The binder covers a patch of helices and an adjoining loop on GTPase activating protein homolog 4 (mgp4) from Dictyostelium discoideum, a surface that mixes charged and hydrophobic side chains. The binder is a nanobody with three binding loops, CDR1 to CDR3, and residues are numbered sequentially along each chain. All structures and binding changes here are computed rather than measured.

Target sequence: IPIEEIMFKQKSKFPNLDIPYILVLLVNLIKKLDNGMGMKTEGIFRIPGHTSEVNALKKLINEQGEYQFPPDLYSIHPIASLLKLWLREMPQPLIPNYVYDKSLECQSIEEFIVFFKFLPASNQKIITYLAGFLNELVQPDNVVTSKMNLDNVAMVFAPSFLRCDSQDMILANVDREKTLVKLIIEGYLKLS

Starting binder: EVQLVESGGGLVQPGGSLRLSCAASGFTFSDYAMGWFRQAPGQEREFVAFITWSGGSTDYSDSAKGRFTISRDNAKNTVYLQMNSLKPEDTGVYFCAASRDYYTESGLYDYWGQGTQVTVSS

Folding the sequences together gives this model.
Amino acid sequence: IPIEEIMFKQKSKFPNLDIPYILVLLVNLIKKLDNGMGMKTEGIFRIPGHTSEVNALKKLINEQGEYQFPPDLYSIHPIASLLKLWLREMPQPLIPNYVYDKSLECQSIEEFIVFFKFLPASNQKIITYLAGFLNELVQPDNVVTSKMNLDNVAMVFAPSFLRCDSQDMILANVDREKTLVKLIIEGYLKLS
Amino acid sequence: EVQLVESGGGLVQPGGSLRLSCAASGFTFSDYAMGWFRQAPGQEREFVAFITWSGGSTDYSDSAKGRFTISRDNAKNTVYLQMNSLKPEDTGVYFCAASRDYYTESGLYDYWGQGTQVTVSS
């Protein structure tokens, strides 16, 4: 469902939250699990969670907005998989298609900011939130154990930020999409 | 031009085995996750298995788990599906698919093969 509809529906329960609660829930679970070591998990965001566990988590959240998970479902890989999947399944990508081509021309975070500030407020807040989380994820003290550096993370998250509408351009734009996501993660402090 | 070409389908009796292959060309194969889907007449495509880029991780539908094995050879640009203990309900057209990430939803895959027929019947 669209971001605007999600924000409308959650307002009664979370009136002061300006991004979808599911994002906050999943990011906080990643940070808290494994005695606070979740971001150091080897292969995080690359190794898939078991499909049955991802589907069980998705069902709990969708049916009633369930906000507590059974202890046997608290595993990093299904949570990381669900975060990427939720973003990928939104009706519109975080970086809307009408700025897709222009966003790929950016060579710096400053060039990205030129049009970023005119995106819908919800998109701006979500992109800033995720970029901050991903910037923390790729810090050296996490990467030494996780083996997921900035390049790796940008590659696996590109489909969560951007969607190419032209099938014949998908291959041509892979590296450009990765480069843009790296700029966003590295420059996230300038987004706020 | 991207091409995915499945082969290895055929007629087999219940309890038998088949090995499907999918030859890929026109893209950097090692950058893509691969999946197998199947479709019976009048039905929607059903997830069977996926395999990550390097082949380090796999997962399966409940109906395939324990009987089917997905694998890939990145040097040959080929993904395989070993199907053992075949049942009549496994009958259908089997498609390989490619995407930038692993998914169980067919709508999230970028490229598709034409499919190969698998028929399990006495």
């Amino acid at each position: 469902i669209p971001i605007e509809e999600i924000m409308f529906k959650q307002k009664s329960k979370f009136p002061n939250l300006d991004i979808p609660y599911i994002l906050v829930l999943l990011v906080n679970l990643i940070k808290k699990l494994d005695n606070g070591m979740g971001m150091k998990t080897e292969g995080i965001f690359r190794i898939p969670g078991h499909t049955s566990e991802v589907n069980a988590l998705k069902k709990l959240i969708n049916e009633q907005g369930e906000y507590q998970f059974p202890p046997d479902l608290y595993s990093i890989h299904p949570i990381a998989s669900l975060l990427k999947l939720w973003l990928r399944e939104m009706p519109q990508p975080l970086i809307p298609n009408y700025v897709y081509d222009k966003s790929l021309e950016c060579q710096s975070i400053e060039e990205f900011i030129v049009f970023f500030k005119f995106l819908p407020a919800s998109n701006q807040k979500i992109i800033t939130y995720l970029a901050g989380f991903l910037n923390e994820l790729v810090q050296p003290d996490n990467v030494v154990t996780s083996k997921m550096n900035l390049d790796n993370v940008a590659m696996v998250f590109a489909p969560s930020f951007l969607r190419c509408d032209s099938q014949d351009m998908i291959l041509a734009n892979v590296d450009r999409e990765k480069t843009l996501v790296k700029l966003i993660i590295e420059g996230y402090l300038k987004l706020s | 031009e991207v091409q995915l070409v499945e082969s290895g389908g055929g007629l087999v009796q219940p309890g038998g085995s088949l090995r499907l292959s999918c030859a890929a060309s026109g893209f950097t194969f090692s950058d893509y996750a691969m999946g197998w889907f199947r479709q019976a007449p009048g039905q929607e495509r059903e997830f069977v298995a996926f395999i990550t880029w390097s082949g380090g991780s796999t997962d399966y539908s409940d109906s395939a788990k324990g009987r089917f094995t997905i694998s890939r050879d990145n040097a040959k640009n080929t993904v395989y599906l070993q199907m053992n203990s075949l049942k009549p309900e496994d009958t259908g057209v089997y498609f390989c698919a490619a995407s930038r990430d692993y998914y169980t939803e067919s709508g999230l895959y970028d490229y598709w093969g034409q499919g190969t027929q698998v028929t399990v019947s006495s």

Each round makes substitutions in the parent, the best binder so far.

## Round 1: position 59

How does p.Asp59His stack up against the parent? Far behind, in predicted binding. Asp59 in CDR2 hydrogen-bonds to the backbone and side chain of target Thr51, whereas the variant cannot be placed reliably on the target. The larger, mostly neutral histidine probably cannot reproduce those bonds.

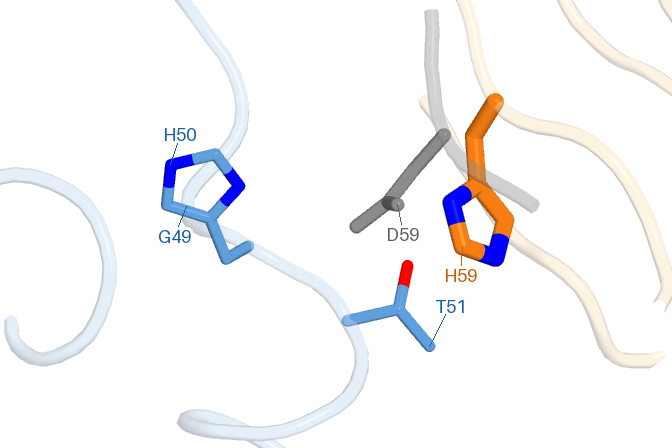
The p.Asp59His site beside target Gly49, His50 and Thr51, with the old side chain gray, the new one orange and target residues blue. Throughout, dashed lines are the polar contacts of just the one model drawn; the discussion ignores those that don't recur across predictions.

## Round 2: position 108

Is p.Leu108Phe likely to reinforce the interaction? Yes, predicted binding improves, and this becomes the parent. Leu108 in CDR3 touches target Arg88, while phenylalanine also reaches Leu85 and Glu89. The broader ring seems to cover this helix well enough to outweigh a lost hydrogen bond between binder Tyr103 and target Arg88.

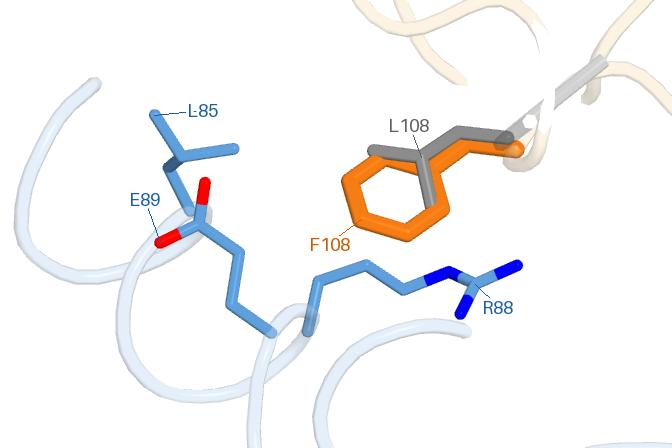
The p.Leu108Phe site beside target Leu85, Arg88 and Glu89.

## Round 3: positions 52, 106 and 107

Would p.Thr52Ser, p.Ser106Gly and p.Gly107Asp together mature affinity? No, they are expected to erode it. Serine lacks threonine's methyl group and loses the contact with target Pro48; positions 106 and 107 have no stable contact either way. Among other shifts, binder Tyr32 leaves target Leu171, so the cause is uncertain.

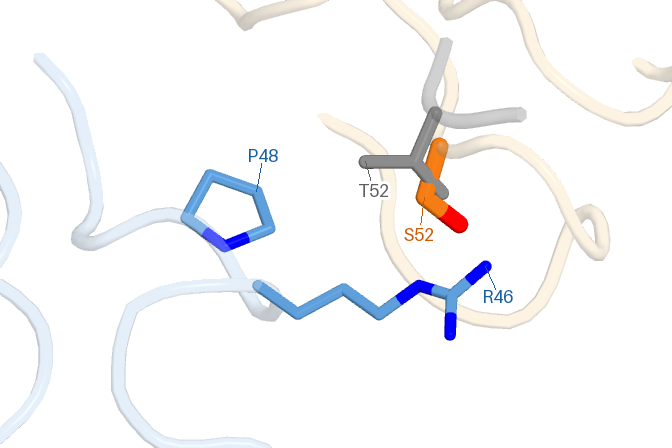
The p.Thr52Ser site near target Arg46 and Pro48.

## Round 4: positions 28, 106 and 107

What is the verdict on p.Thr28Arg, p.Ser106Gly and p.Gly107Asp? Favorable: modelled binding strengthens, and all three carry forward. None of these positions consistently touches the target, so contacts do not explain the gain. The CDR3 pair also appears in round 3, so the difference lies with keeping Thr52, adding Arg28, or both.

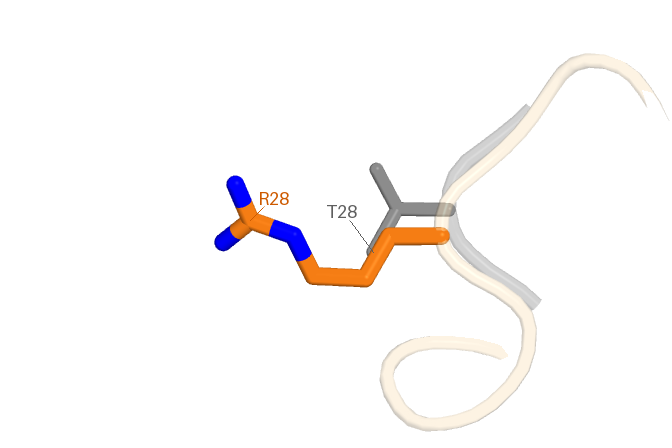
The p.Thr28Arg site, with no target residue close enough to draw.

## Round 5: positions 53, 110 and 111

True or false: a variant with p.Trp53Gln, p.Asp110Asn and p.Tyr111Leu binds about as well as the parent? False; it is predicted to bind far worse, with no dependable bound arrangement. In the parent, Trp53 lies against target Arg46, while Asp110 and Tyr111 cover target Gln167, Ile170 and Leu171. Removing two aromatic rings may cost too much packing.

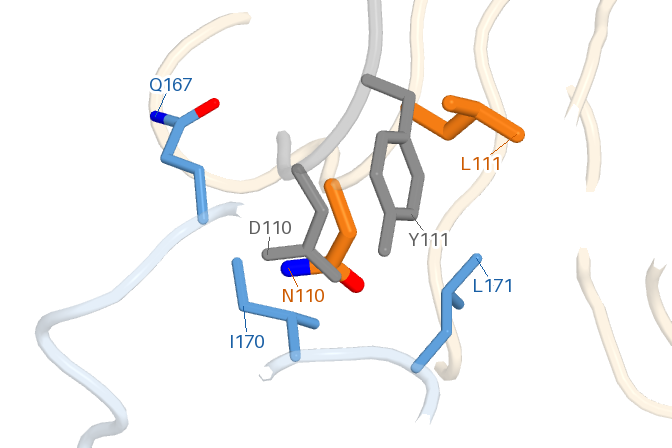
The p.Asp110Asn and p.Tyr111Leu sites beside target Gln167, Ile170 and Leu171.

## Round 6: positions 28 and 107

How does p.Arg28Thr with p.Asp107Glu compare with the parent? It falls behind in computed binding. Neither position holds the target before or after. Binder Glu105, however, now sits near target Glu89, and repulsion between them may outweigh new contacts elsewhere.

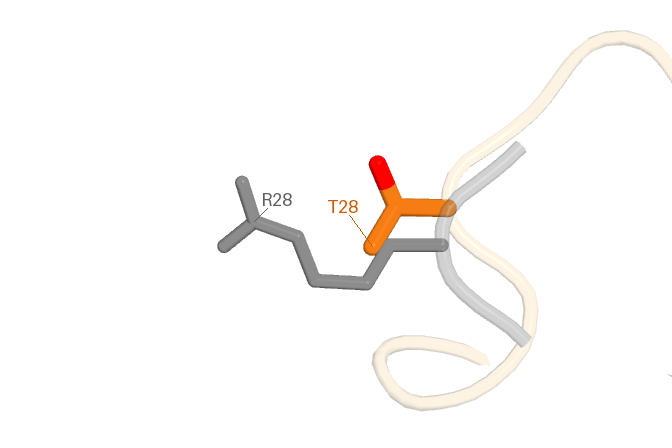
The p.Arg28Thr site, with no target residue within drawing range.

## Round 7: positions 54, 55, 57 and 65

Are p.Ser54Asp, p.Gly55Ser, p.Ser57Glu and p.Lys65Arg likely to reinforce binding? Yes, the prediction improves, and all four enter the parent. Ser55 gains a hydrogen bond to target Arg46, and the longer Glu57 reaches target Ile47 as well as Pro48. Asp54 and framework Arg65 make no lasting contact. Fuller coverage of the target loop plausibly helps, though no substitution is isolated.

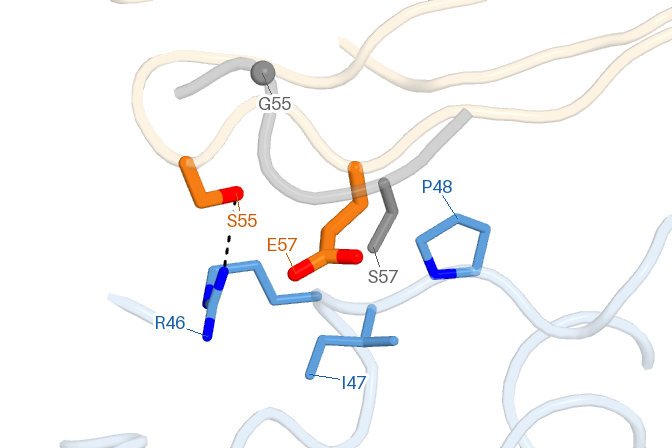
The p.Ser57Glu and p.Gly55Ser sites beside target Arg46, Ile47 and Pro48.

## Round 8: positions 28, 65 and 105

Would p.Arg28Thr, p.Arg65Lys and p.Glu105Pro count as affinity-maturing? No, predicted affinity drops sharply, and no convincing complex forms. In the current parent, Arg28 makes a salt bridge with target Asp175, which threonine cannot keep. Arg65 and Glu105 have no regular target partner, but proline restricts the backbone and might distort CDR3.

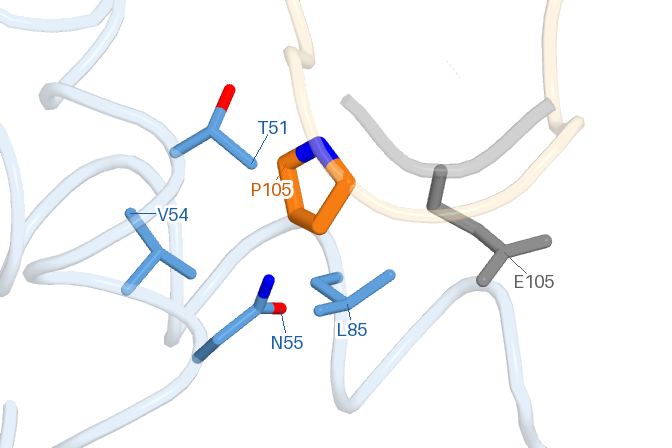
The p.Glu105Pro site, with the old binder overlaid on the new pose, near target Thr51, Val54, Asn55 and Leu85.

## Round 9: positions 59, 100 and 108

What is the verdict on p.Asp59Met, p.Arg100Ile and p.Phe108Glu? Unfavorable: modelled binding is far weaker, and the binder's placement is uncertain. Methionine cannot replace Asp59's hydrogen bonds to target Thr51, nor isoleucine Arg100's salt bridge with target Glu177. Glu108 puts an acid where a ring rests on target Arg88 and Glu89. Any of these could contribute.

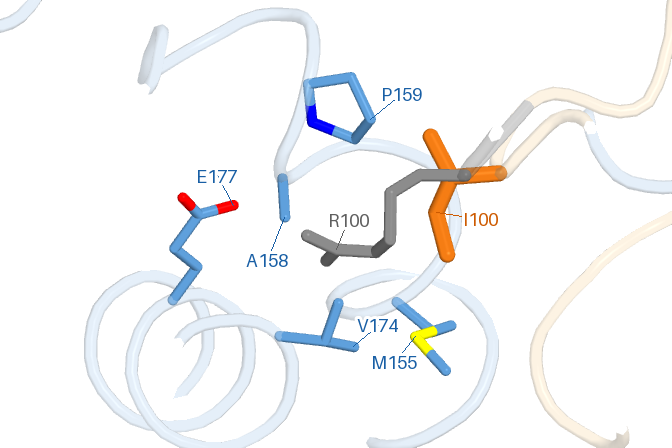
The p.Arg100Ile site near target Pro159, Val174 and Glu177.

## Round 10: positions 28, 55 and 65

True or false: p.Arg28Thr, p.Ser55Tyr and p.Arg65Lys leave binding about equal? False; it is computed to weaken. Tyr55 leans on target Arg46 without serine's hydrogen bond, Thr28 loses the bridge to target Asp175, and binder Trp53 slips off target Val156. The added packing apparently fails to repay these losses.

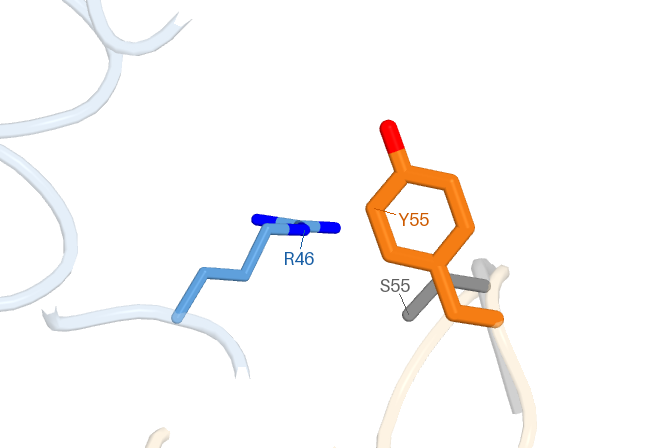
The p.Ser55Tyr site beside target Arg46.

## Round 11: positions 59, 100, 102 and 103

Where do p.Asp59Gln, p.Arg100Glu, p.Tyr102Phe and p.Tyr103Trp leave the binder? Far behind the parent in predicted binding. Glu100 faces target Glu177, turning attraction into likely repulsion. Phe102 lacks the hydroxyl that bonds to target Ser81 and Lys84, and Gln59 bonds only to the backbone of target Thr51. Gln59 and Trp103 touch more of the target, which suggests that extra coverage cannot replace matched polar groups.

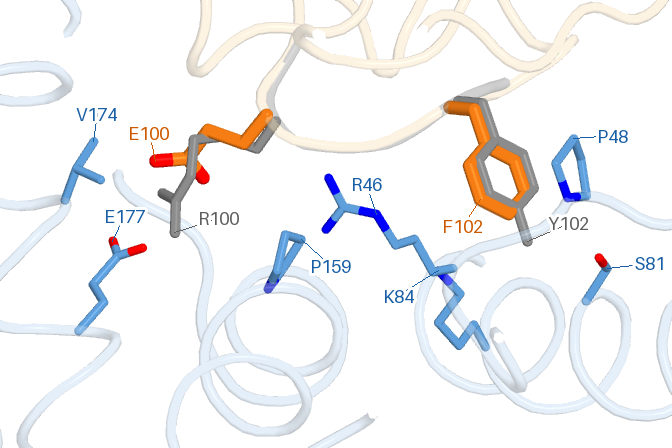
The p.Tyr102Phe and p.Arg100Glu sites among target Pro48, Ser81, Lys84, Val174 and Glu177.

## Round 12: positions 28 and 65

Is p.Arg28Ile with p.Arg65Lys likely to reinforce the interaction? No, the pair is predicted to undermine it. Isoleucine cannot form the salt bridge with target Asp175, while Lys65 keeps its charge and only grazes target Ser52. The lost bridge is a plausible cause, though the two substitutions are not separated.

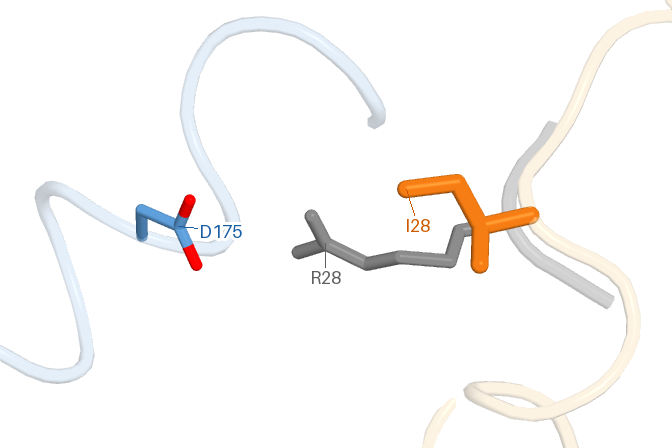
The p.Arg28Ile site near target Asp175.

## Round 13: positions 28, 32, 50, 55 and 65

Would p.Arg28Thr, p.Tyr32Trp, p.Phe50Tyr, p.Ser55Glu and p.Arg65Lys mature affinity? Yes, expected affinity rises, and all five carry forward. Trp32 keeps the contact with target Leu171, Tyr50 stays on target Pro48, and binder Tyr102 settles against target Ser81. The links to target Asp175 and Arg46 from positions 28 and 55 disappear, so neither is essential. The larger aromatics may fit better, but neither is tested alone.

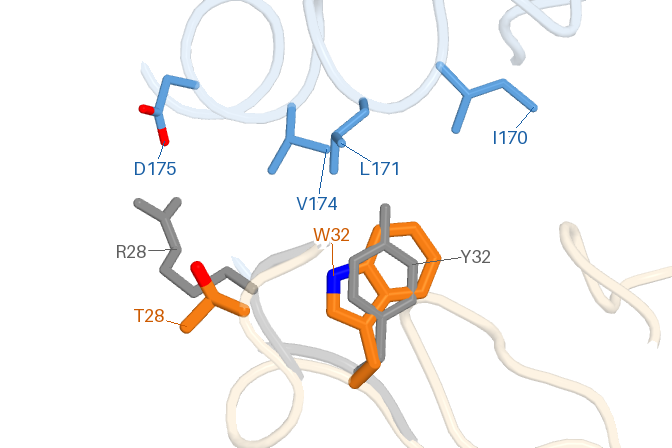
The p.Tyr32Trp and p.Arg28Thr sites near target Ile170, Leu171, Val174 and Asp175.

## Round 14: positions 30, 55 and 110

What is the verdict on p.Ser30Asp, p.Glu55Ser and p.Asp110Glu? Unfavorable, with weaker predicted binding. Positions 30 and 55 form no persistent contacts, and Glu110 retains both the backbone hydrogen bond to target Gln167 and the packing against target Ile170. The contacts leave this decline unexplained.

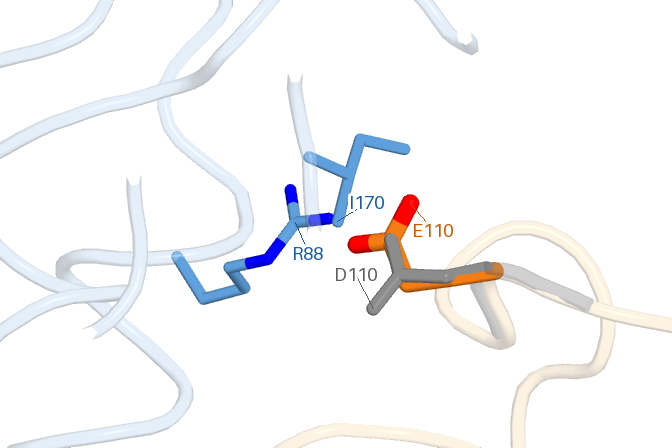
The p.Asp110Glu site near target Arg88 and Ile170.

## Round 15: position 53

True or false: the p.Trp53Tyr variant and the parent bind about equally? True, as modelled, so the parent stays. Both rings rest against target Arg46 and Val156, suggesting that either aromatic face serves here.

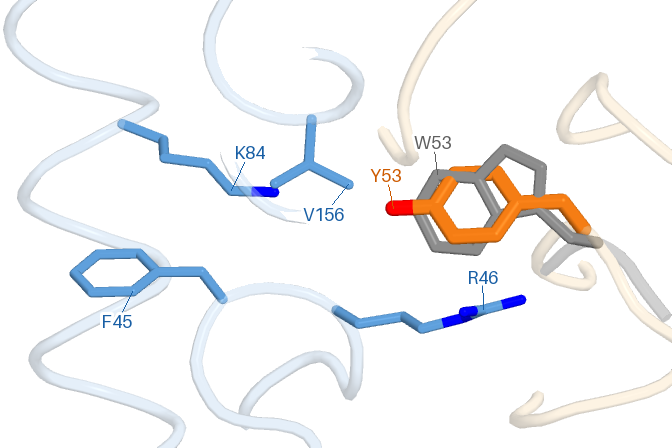
The p.Trp53Tyr site among target Phe45, Arg46, Lys84 and Val156.

## Round 16: positions 30 and 55

How does p.Ser30Asp with p.Glu55Arg measure up? Roughly level in computed binding, and the parent is retained. Neither position engages the target steadily before or after, which may be why even a charge reversal near target Arg46 is tolerated.

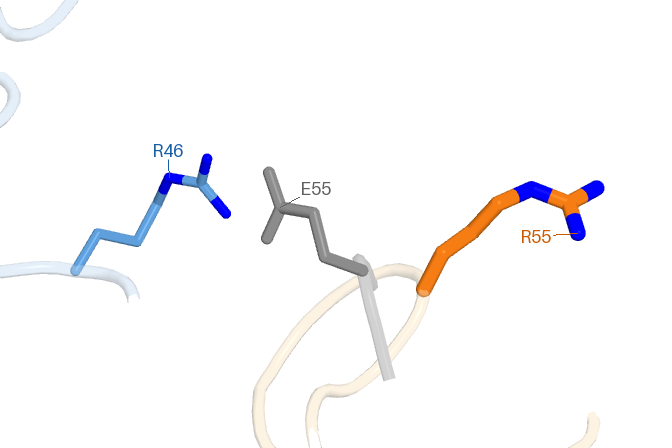
The p.Glu55Arg site near target Arg46.

## Round 17: positions 30, 55 and 105

Are p.Ser30Asp, p.Glu55Ser and p.Glu105Gln likely to reinforce binding? No, the prediction is about the same, and none is kept. Gln105 gains a hydrogen bond to target Glu89 and Ser55 brushes target Arg46, without net benefit. Round 14 shares the first two substitutions, which points to p.Asp110Glu as the likely liability there.

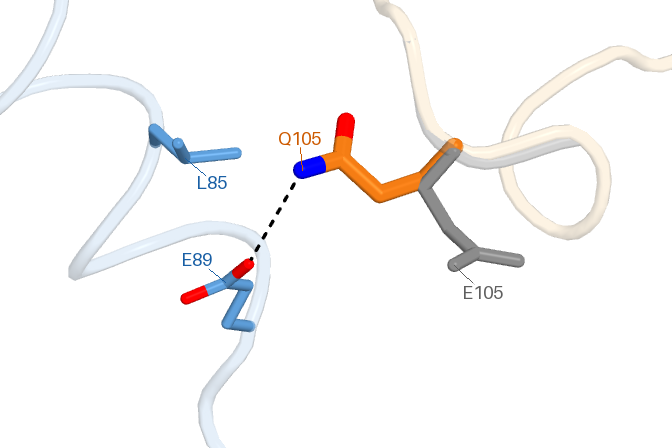
The p.Glu105Gln site beside target Leu85 and Glu89.

## Round 18: positions 55 and 104

Would p.Glu55Ser with p.Thr104Glu mature affinity? No, predicted affinity falls steeply. Glu104 adds a hydrogen bond to target Thr51, but binder Trp32 and Tyr50 lose hold of target Leu171 and Pro48, respectively. Since Ser55 is tolerated in round 17, the long, charged Glu104 probably unsettles the wider interface.

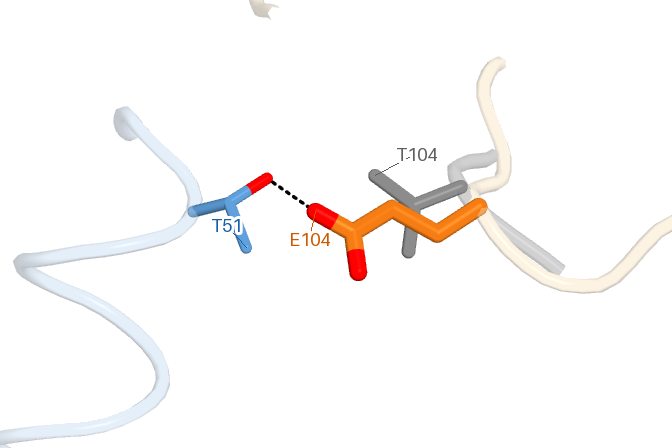
The p.Thr104Glu site beside target Thr51.

## The resulting binder

The best design comes from round 13 and is predicted to bind far better than the start, with a confidently modelled interface. Relative to the start, it carries p.Tyr32Trp, p.Phe50Tyr, p.Ser54Asp, p.Gly55Glu, p.Ser57Glu, p.Ser106Gly, p.Gly107Asp and p.Leu108Phe.

Final binder: EVQLVESGGGLVQPGGSLRLSCAASGFTFSDWAMGWFRQAPGQEREFVAYITWDEGETDYSDSAKGRFTISRDNAKNTVYLQMNSLKPEDTGVYFCAASRDYYTEGDFYDYWGQGTQVTVSS

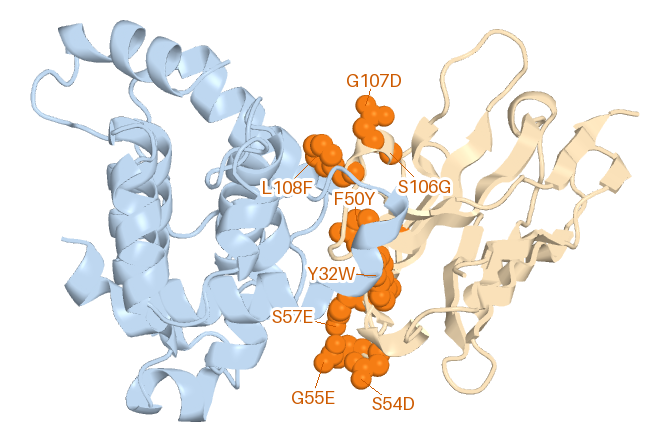
The final complex, with the target pale blue, the binder pale orange and side chains that differ from the start as orange spheres.

## What this target wants

The predictions favor aromatic binder side chains across the patch: Phe108 against target Arg88 and Glu89, tryptophan or tyrosine at 53 against target Arg46 and Val156, Trp32 on target Leu171, Tyr111 on target Ile170, and Tyr50 joining Thr52 and Glu57 around target Pro48. Only Phe108 is shown to help on its own.

They also favor keeping matched polar groups: Asp59 for target Thr51, Arg100 for target Glu177, and the Tyr102 hydroxyl for target Ser81, though the last two are only changed in combinations. Binder Asp101 pairs with target Lys84 but is never varied. Binder positions 30 and 55 appear more tolerant.

The predictions argue against histidine at binder position 59 and, less directly, proline at 105, an acid facing target Glu177, and glutamate in place of the compact binder residues Thr104 or Asp110.